Engineer: The target is a Mov34/MPN/PAD-1 family protein from Chloroflexota, possibly a single domain of it: MNLYIETALYRQITAHLCAAYPKEAAGLLLGNAADGSWHATRMLPLTNKFAHAEQYHRYLITAEDMLEGEDHAATFGLDVVGVFHSHPDSAPQPSDYDCQHALPWYLYLIVSIAAGEPAGARAWQLREDRSDFNEAVLAIGPAVPARPNSSTFE

The starting design is a 67-residue minibinder: MKKLSNEEAHEIVLKGQKQFTKKHPDDPKKMLKFMSKLFRALVKGNVKIENGELLLKDEDGKYYIPE

Computed backbone of the complex, before any changes:
């Protein structure tokens, strides 16, 4: 499973996440899923709705947030393909809380923010049986052509 | 109409995901489209569980088992 993110989008994501440090921040990844590859081309930042003290360890994404994300994505011909959130001063690996609240088939981009700076990112997908996350291949780079015409190379 | 708690909504999402996965295993495109319908139905209160099955309400007010 691959998650592709354009560099400019990744910078927007990290800017949002760093602005909330040392609290957890989150948002939605908007894009397309095709042939085992998931392309995020836009993001929707979300407000952490937990009580202030809990925001250092948790974020909340509600059904209303997901619906707003679906409606927002539709205005661009996109889908909600995943969730991103930060781990302030901790590794970019799913927590027990993440496992309890994740949905299969969505990709979860976790960005470590160490002392207010981005310190690495990993992408994850919950197994259909909810037993554990599998790590996805994260690729950050320039815009990818939607459909290369491979017949022109013969 | 009573608004579901976040915990109640989460339980319905999990049941719907499991039910749809049994019908359409390994089909993430169909799953994402189903999840979109489910979130929309949840926000509008257009869901129920009957005989262990998740049902959604259509525009005519009739409940159906999602395909």
């Amino acid at each position: 499973m691959n998650l592709y993110i354009e560099t400019a989008l990744y910078r927007q994501i990290t800017a949002h996440l760093c602005a909330a440090y040392p609290k957890e921040a989150a948002g939605l990844l908007l894009g397309n899923a095709a042939d085992g590859s998931w392309h995020a081309t836009r993001m929707l930042p979300l407000t952490n709705k937990f009580a202030h003290a809990e925001q250092y360890h948790r974020y909340l994404i509600t059904a209303e947030d997901m619906l707003e994300g679906e409606d927002h994505a539709a205005t661009f011909g996109l889908d909600v393909v995943g969730v991103f959130h930060s781990h302030p001063d901790s590794a970019p690996q799913p927590s027990d809380y993440d496992c309890q609240h994740a949905l299969p088939w969505y990709l979860y981009l976790i960005v470590s923010i160490a002392a207010g700076e981005p310190a690495g990112a990993r992408a994850w997908q919950l197994r259909e049986d909810r037993s554990d996350f599998n790590e996805a291949v994260l690729a950050i780079g320039p815009a990818v052509p939607a459909r290369p015409n491979s017949s022109t190379f013969e | 109409m009573k608004k579901l708690s976040n915990e109640e909504a989460h339980e319905i999402v999990l049941k719907g995901q499991k039910q749809f996965t049994k019908k359409h295993p390994d089909d993430p495109k169909k799953m994402l489209k189903f999840m979109s319908k489910l979130f929309r139905a949840l926000v509008k209160g257009n869901v129920k569980i009957e005989n262990g099955e998740l049902l959604l309400k259509d525009e005519d007010g009739k409940y159906y088992i999602p395909e």

How does it sit on the target?

Analyst: It binds through two helices in the model. On the first, His10, Val13, Leu14 and Gln17 meet the target's Gln100, His101, Leu103, Pro104 and Arg130. On the second, Pro28, Met31, Leu32 and Met35 cover the target's Trp38, Trp105 and Tyr106, while Ser36, Phe39, Arg40 and Val43 follow the target helix from Ala63 to Asp71. All structures and binding effects here are computed, and none has been measured experimentally.

Engineer: What does His10Phe do in the first helix?

Analyst: The modelled interaction gets much stronger. Histidine hydrogen-bonds to the backbone of target Gln100 and leans on His101. Phenylalanine gives up that bond, but keeps His101 and reaches Leu103, so nonpolar contact seems more valuable here. This variant becomes the parent sequence.

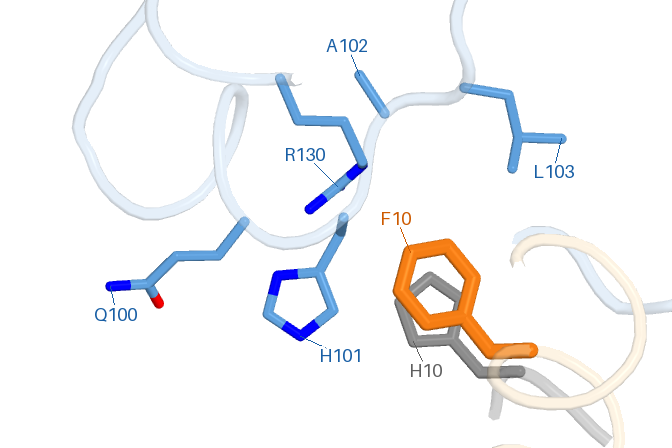
His10Phe near target Gln100, His101 and Leu103, with the old side chain gray, the new one orange and target residues blue. Only one of the repeated predictions is pictured each time, with dashes for its possible hydrogen bonds; some don't hold up in repeat predictions, and the text doesn't count them.

Engineer: And Ser36Asn, in the second helix?

Analyst: Predicted binding is reduced, so serine stays. Both residues touch and hydrogen-bond to target Glu70, which leaves the drop unexplained by contacts. The larger amide may fit less comfortably.

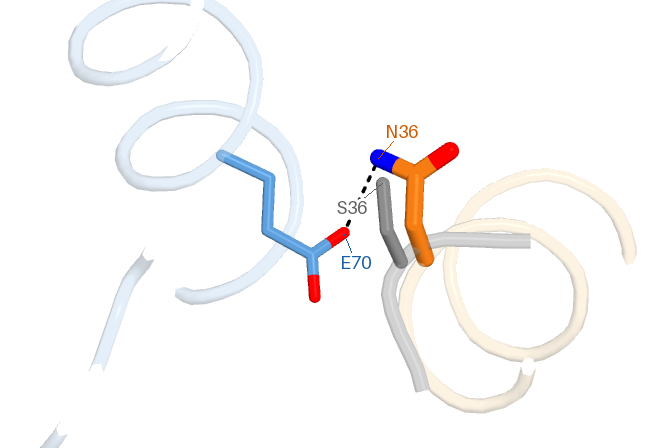
Ser36Asn beside target Glu70.

Engineer: What about Leu42Gln, further along that helix?

Analyst: The predicted effect is negative. Leucine only grazes target Ala63, whereas glutamine rests against it, and several contacts elsewhere rearrange. A polar amide may be a poor match for alanine's methyl group. Leucine is kept.

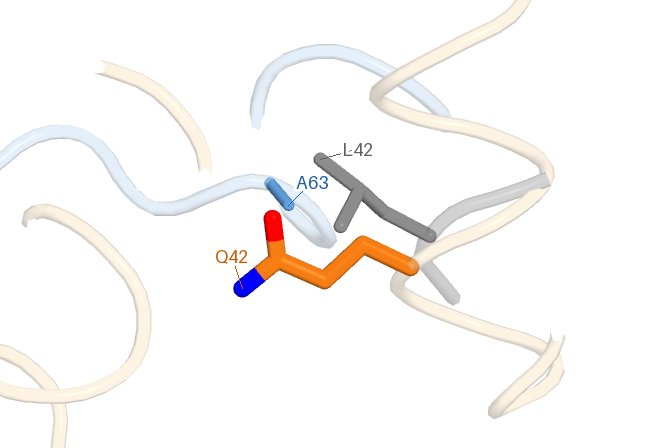
Leu42Gln beside target Ala63.

Engineer: How does Leu14Met fare in the first helix?

Analyst: It is predicted to diminish binding and is dropped. Either side chain lies against target Arg130, but the binder's Gln17 loses its hydrogen bond to the backbone of target Pro104. Branched leucine may hold this region more steadily than flexible methionine.

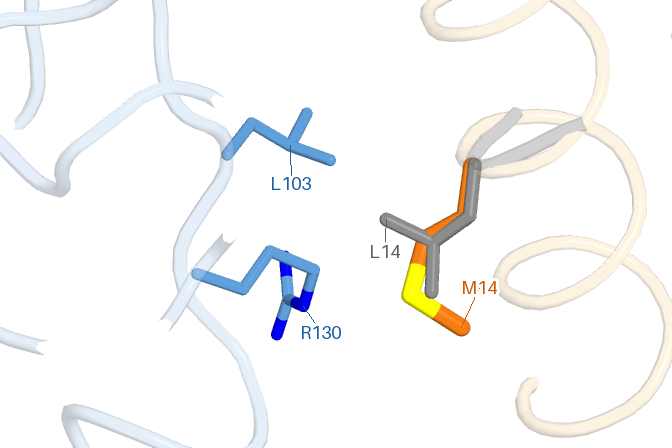
Leu14Met with target Leu103 and Arg130.

Engineer: What happens with Asp27Trp, in the loop between the helices?

Analyst: That variant is less likely to bind, by the model. Aspartate just brushes target Trp105, and tryptophan finds no lasting partner. Aspartates often cap the start of a helix, so the cost could lie within the binder. The parent sequence stands.

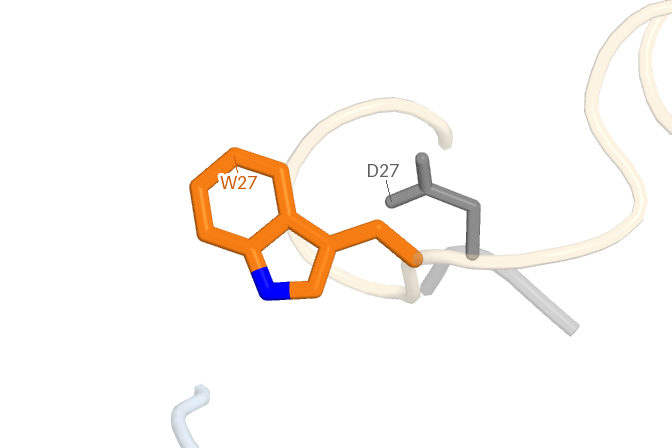
Asp27Trp, with no target residue close enough to be drawn.

Engineer: Suppose the second helix takes Met35Ile/Ser36Phe.

Analyst: Predicted binding is greatly reduced, and neither is kept. Isoleucine retains methionine's contact with target Tyr106. Phenylalanine touches target Leu67 and Glu70 but cannot make serine's hydrogen bond to Glu70. A bulky ring against a carboxylate is a plausible liability, though the two substitutions cannot be judged separately.

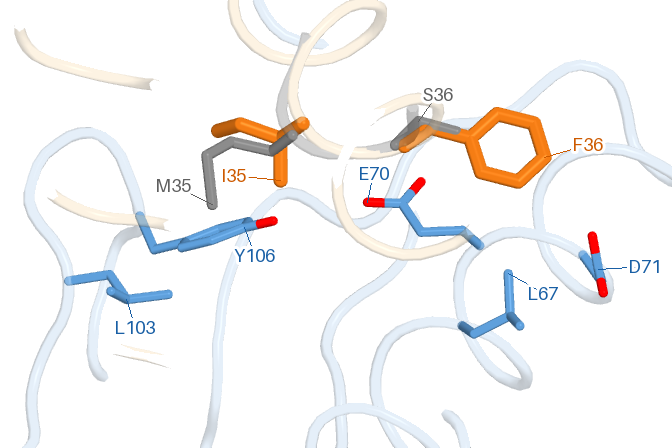
Met35Ile/Ser36Phe with target Leu67, Glu70 and Tyr106.

Engineer: And Met31Thr/Met35Leu, on the same helix?

Analyst: The modelled interaction gets weaker, so both methionines remain. The new residues still meet target Trp105 and Tyr106, respectively. Elsewhere, the binder's Lys3 loses a salt bridge to target Glu64, and its Gln17 loses the bond to the Pro104 backbone. The fit may shift, but I cannot say which substitution is responsible.

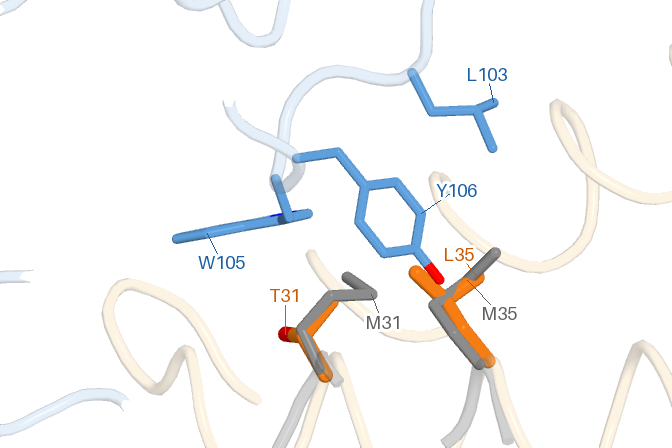
Met31Thr/Met35Leu with target Leu103, Trp105 and Tyr106.

Engineer: What does Val43Ile do near the end of that helix?

Analyst: Predicted binding is essentially unchanged. Both side chains nestle against target Ala63, Glu64 and Leu67, so the extra carbon seems to be accommodated without benefit. The parent sequence keeps valine.

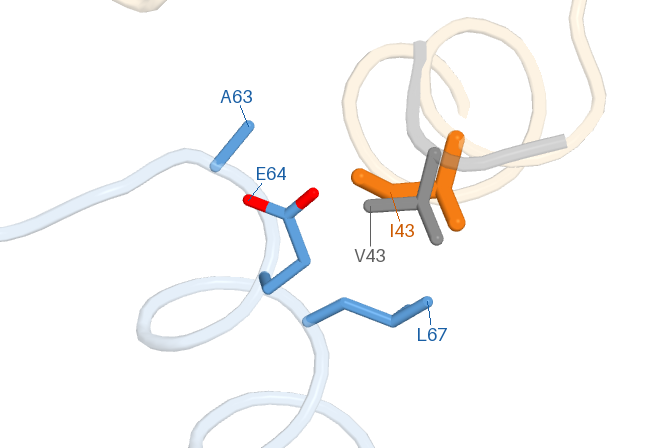
Val43Ile against target Ala63, Glu64 and Leu67.

Engineer: What about Arg40Ala, one turn earlier?

Analyst: The predicted effect is negative, and arginine stays. It lies along target Leu67 and forms a salt bridge with Asp71. Alanine hardly reaches Leu67 and has no charge, and the binder's Ser36 also loses its bond to target Glu70. Length and positive charge probably both help here.

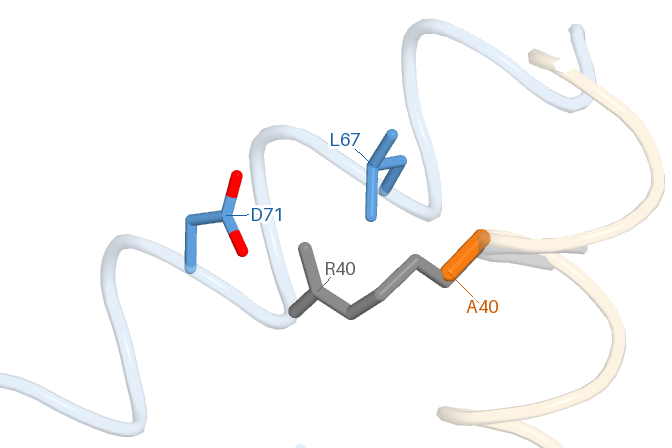
Arg40Ala with target Leu67 and Asp71.

Engineer: And its neighbor, with Phe39Gln?

Analyst: The binder becomes far less likely to bind, by the model. Phenylalanine sits against target Ala63 and Met66, whereas the glutamine variant has no reliable placement, so its contacts cannot be read. I infer that the ring is a hydrophobic anchor, and it is retained.

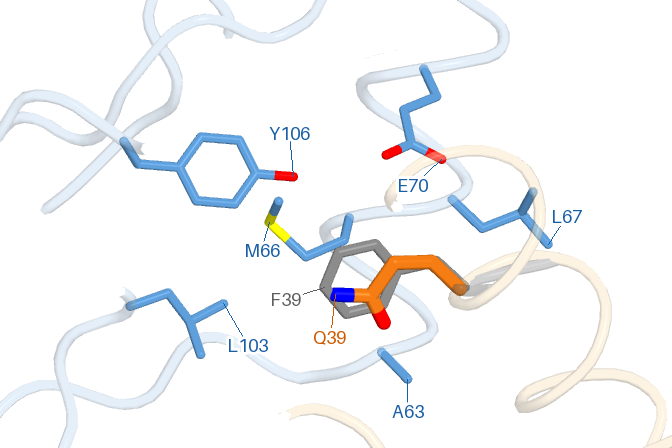
Phe39Gln with target Ala63, Met66, Leu67 and Tyr106.

Engineer: How does Lys33Gln turn out, earlier in the second helix?

Analyst: It is predicted to diminish binding. Lysine pairs with target Asp79 in a salt bridge, while neutral glutamine makes no consistent target contact. The lost charge pair is the likely cause, and lysine remains.

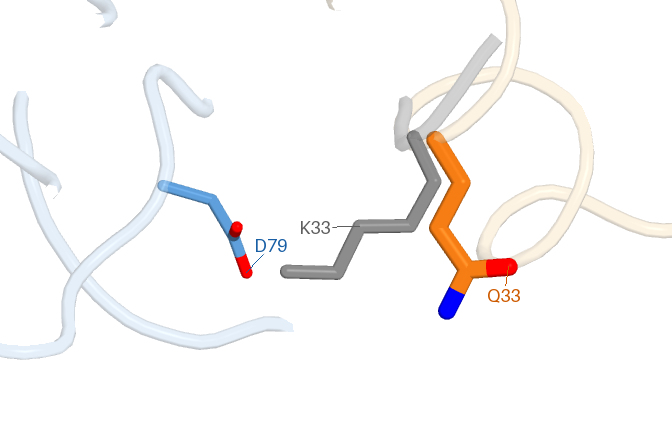
Lys33Gln near target Asp79.

Engineer: What about Pro28Val, where that helix begins?

Analyst: Predicted binding is improved, and this becomes the parent sequence. Both residues lie against target Trp38 and Trp105, so the contacts offer no clear explanation. Removing proline's backbone constraint may let a small nonpolar side chain settle better against the tryptophans.

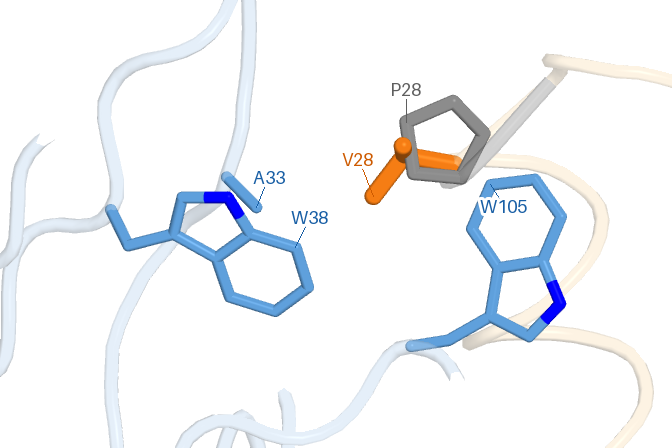
Pro28Val with target Ala33, Trp38 and Trp105.

Engineer: What does Met31Ala do, one turn on?

Analyst: The predicted effect is about neutral. Alanine still touches target Trp105, and the binder's Phe20 now meets it too, though Phe10 loses target Leu103. A long side chain appears dispensable here, but with no gain, methionine stays.

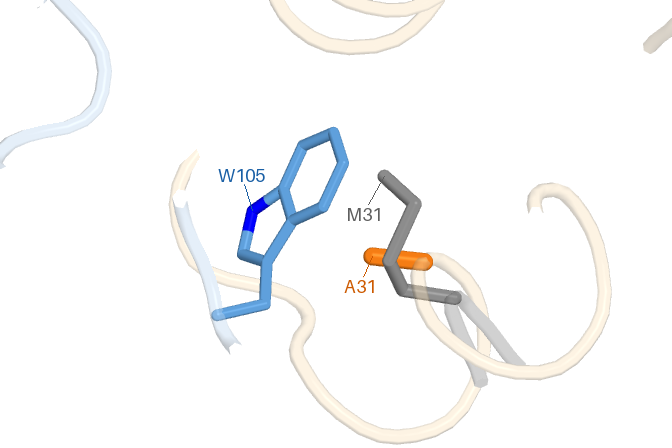
Met31Ala beside target Trp105.

Engineer: And Asn6Asp/Ala9Lys, early in the first helix?

Analyst: The pair is predicted to boost binding, and both join the parent sequence. Asparagine only skims target Leu60 and Thr62, while aspartate settles against Thr62, albeit near the like-charged Glu64. Alanine has no regular partner, but lysine forms a salt bridge with Glu64. That bridge could outweigh the repulsion, though neither substitution is seen alone.

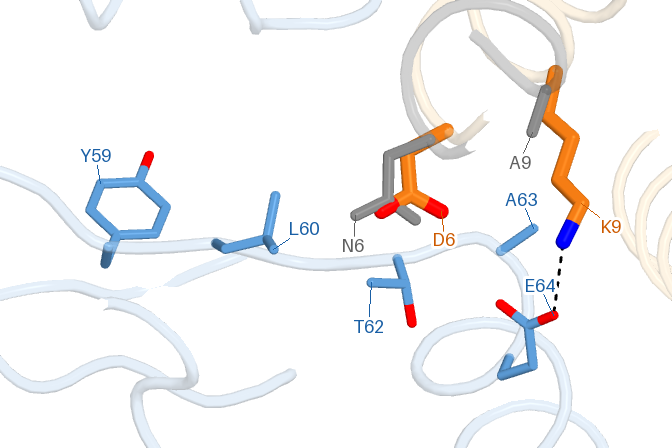
Asn6Asp/Ala9Lys with target Leu60, Thr62 and Glu64.

Engineer: Back at position 28, what does Val28Tyr do?

Analyst: The modelled interaction gets much weaker, so valine stays. In this parent sequence valine touches target Ala33, Trp38 and Trp105. Tyrosine keeps those and adds a hydrogen bond to Trp38, but the binder's Leu32 loses target Tyr106, and its Lys33 loses the bridge to Asp79. The large ring probably pushes the helix out of position.

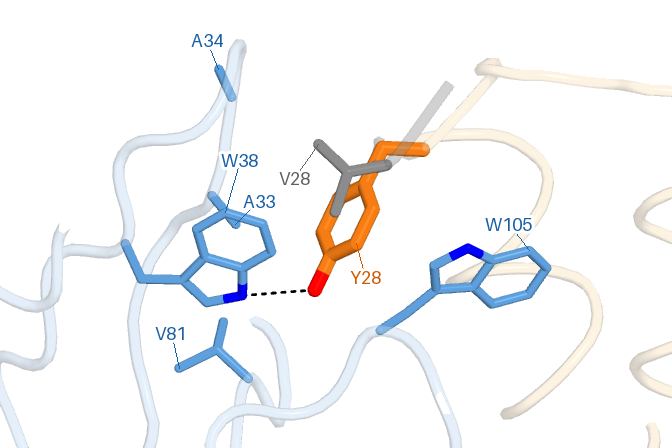
Val28Tyr with target Ala33, Trp38 and Trp105.

Engineer: And Val28Ala?

Analyst: Predicted binding is about unchanged, and valine is again kept. Alanine loses target Ala33 but retains Trp38 and Trp105, and the binder's Leu32 gains contact with Trp38. This suggests that a small nonpolar residue is enough.

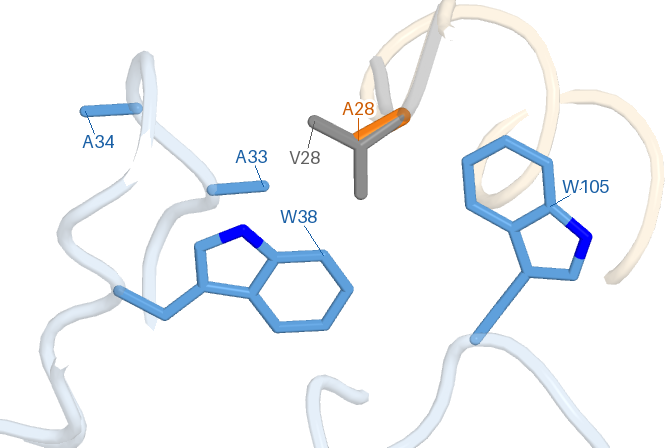
Val28Ala with target Ala33, Trp38 and Trp105.

Engineer: Which design comes out best overall?

Analyst: The one carrying Asn6Asp/Ala9Lys/His10Phe/Pro28Val. Its predicted binding is greatly improved over the start, and the interface is modelled with confidence. Its sequence is: MKKLSDEEKFEIVLKGQKQFTKKHPDDVKKMLKFMSKLFRALVKGNVKIENGELLLKDEDGKYYIPE

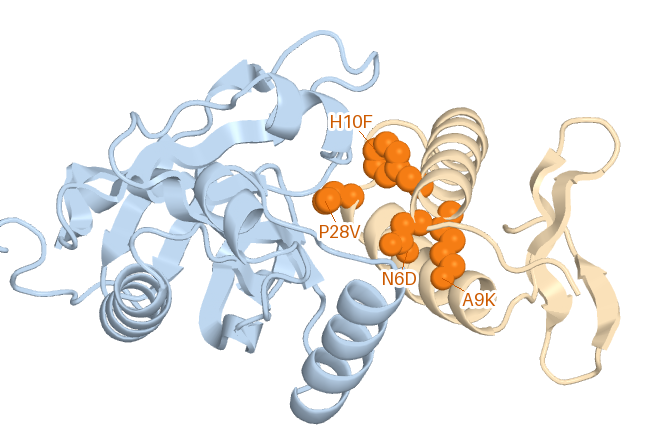
The final complex, with the target pale blue, the binder pale orange and the side chains that differ from the start as orange spheres.

Engineer: So what does this target want from a binder?

Analyst: The predictions favor a hydrophobic center, with binder Phe10 against the target's His101 and Leu103, and binder Phe39 against its Ala63 and Met66. Binder position 28 suits valine or alanine beside the target's tryptophans. Leucine is preferred at 14 and 42, while 31 tolerates alanine and 43 tolerates isoleucine. Binder Leu32 and Met35 cover target Tyr106, though neither is varied alone.

Around that center, the predictions favor partners for the target's acidic residues: Lys33 for Asp79, Arg40 for Asp71, a small Ser36 for Glu70, and Lys9, seen only alongside Asp6, for Glu64. They argue against a polar residue at binder position 39, bulky rings at 27 or 28, a larger side chain at 36, and removing the positive charges at 33 and 40.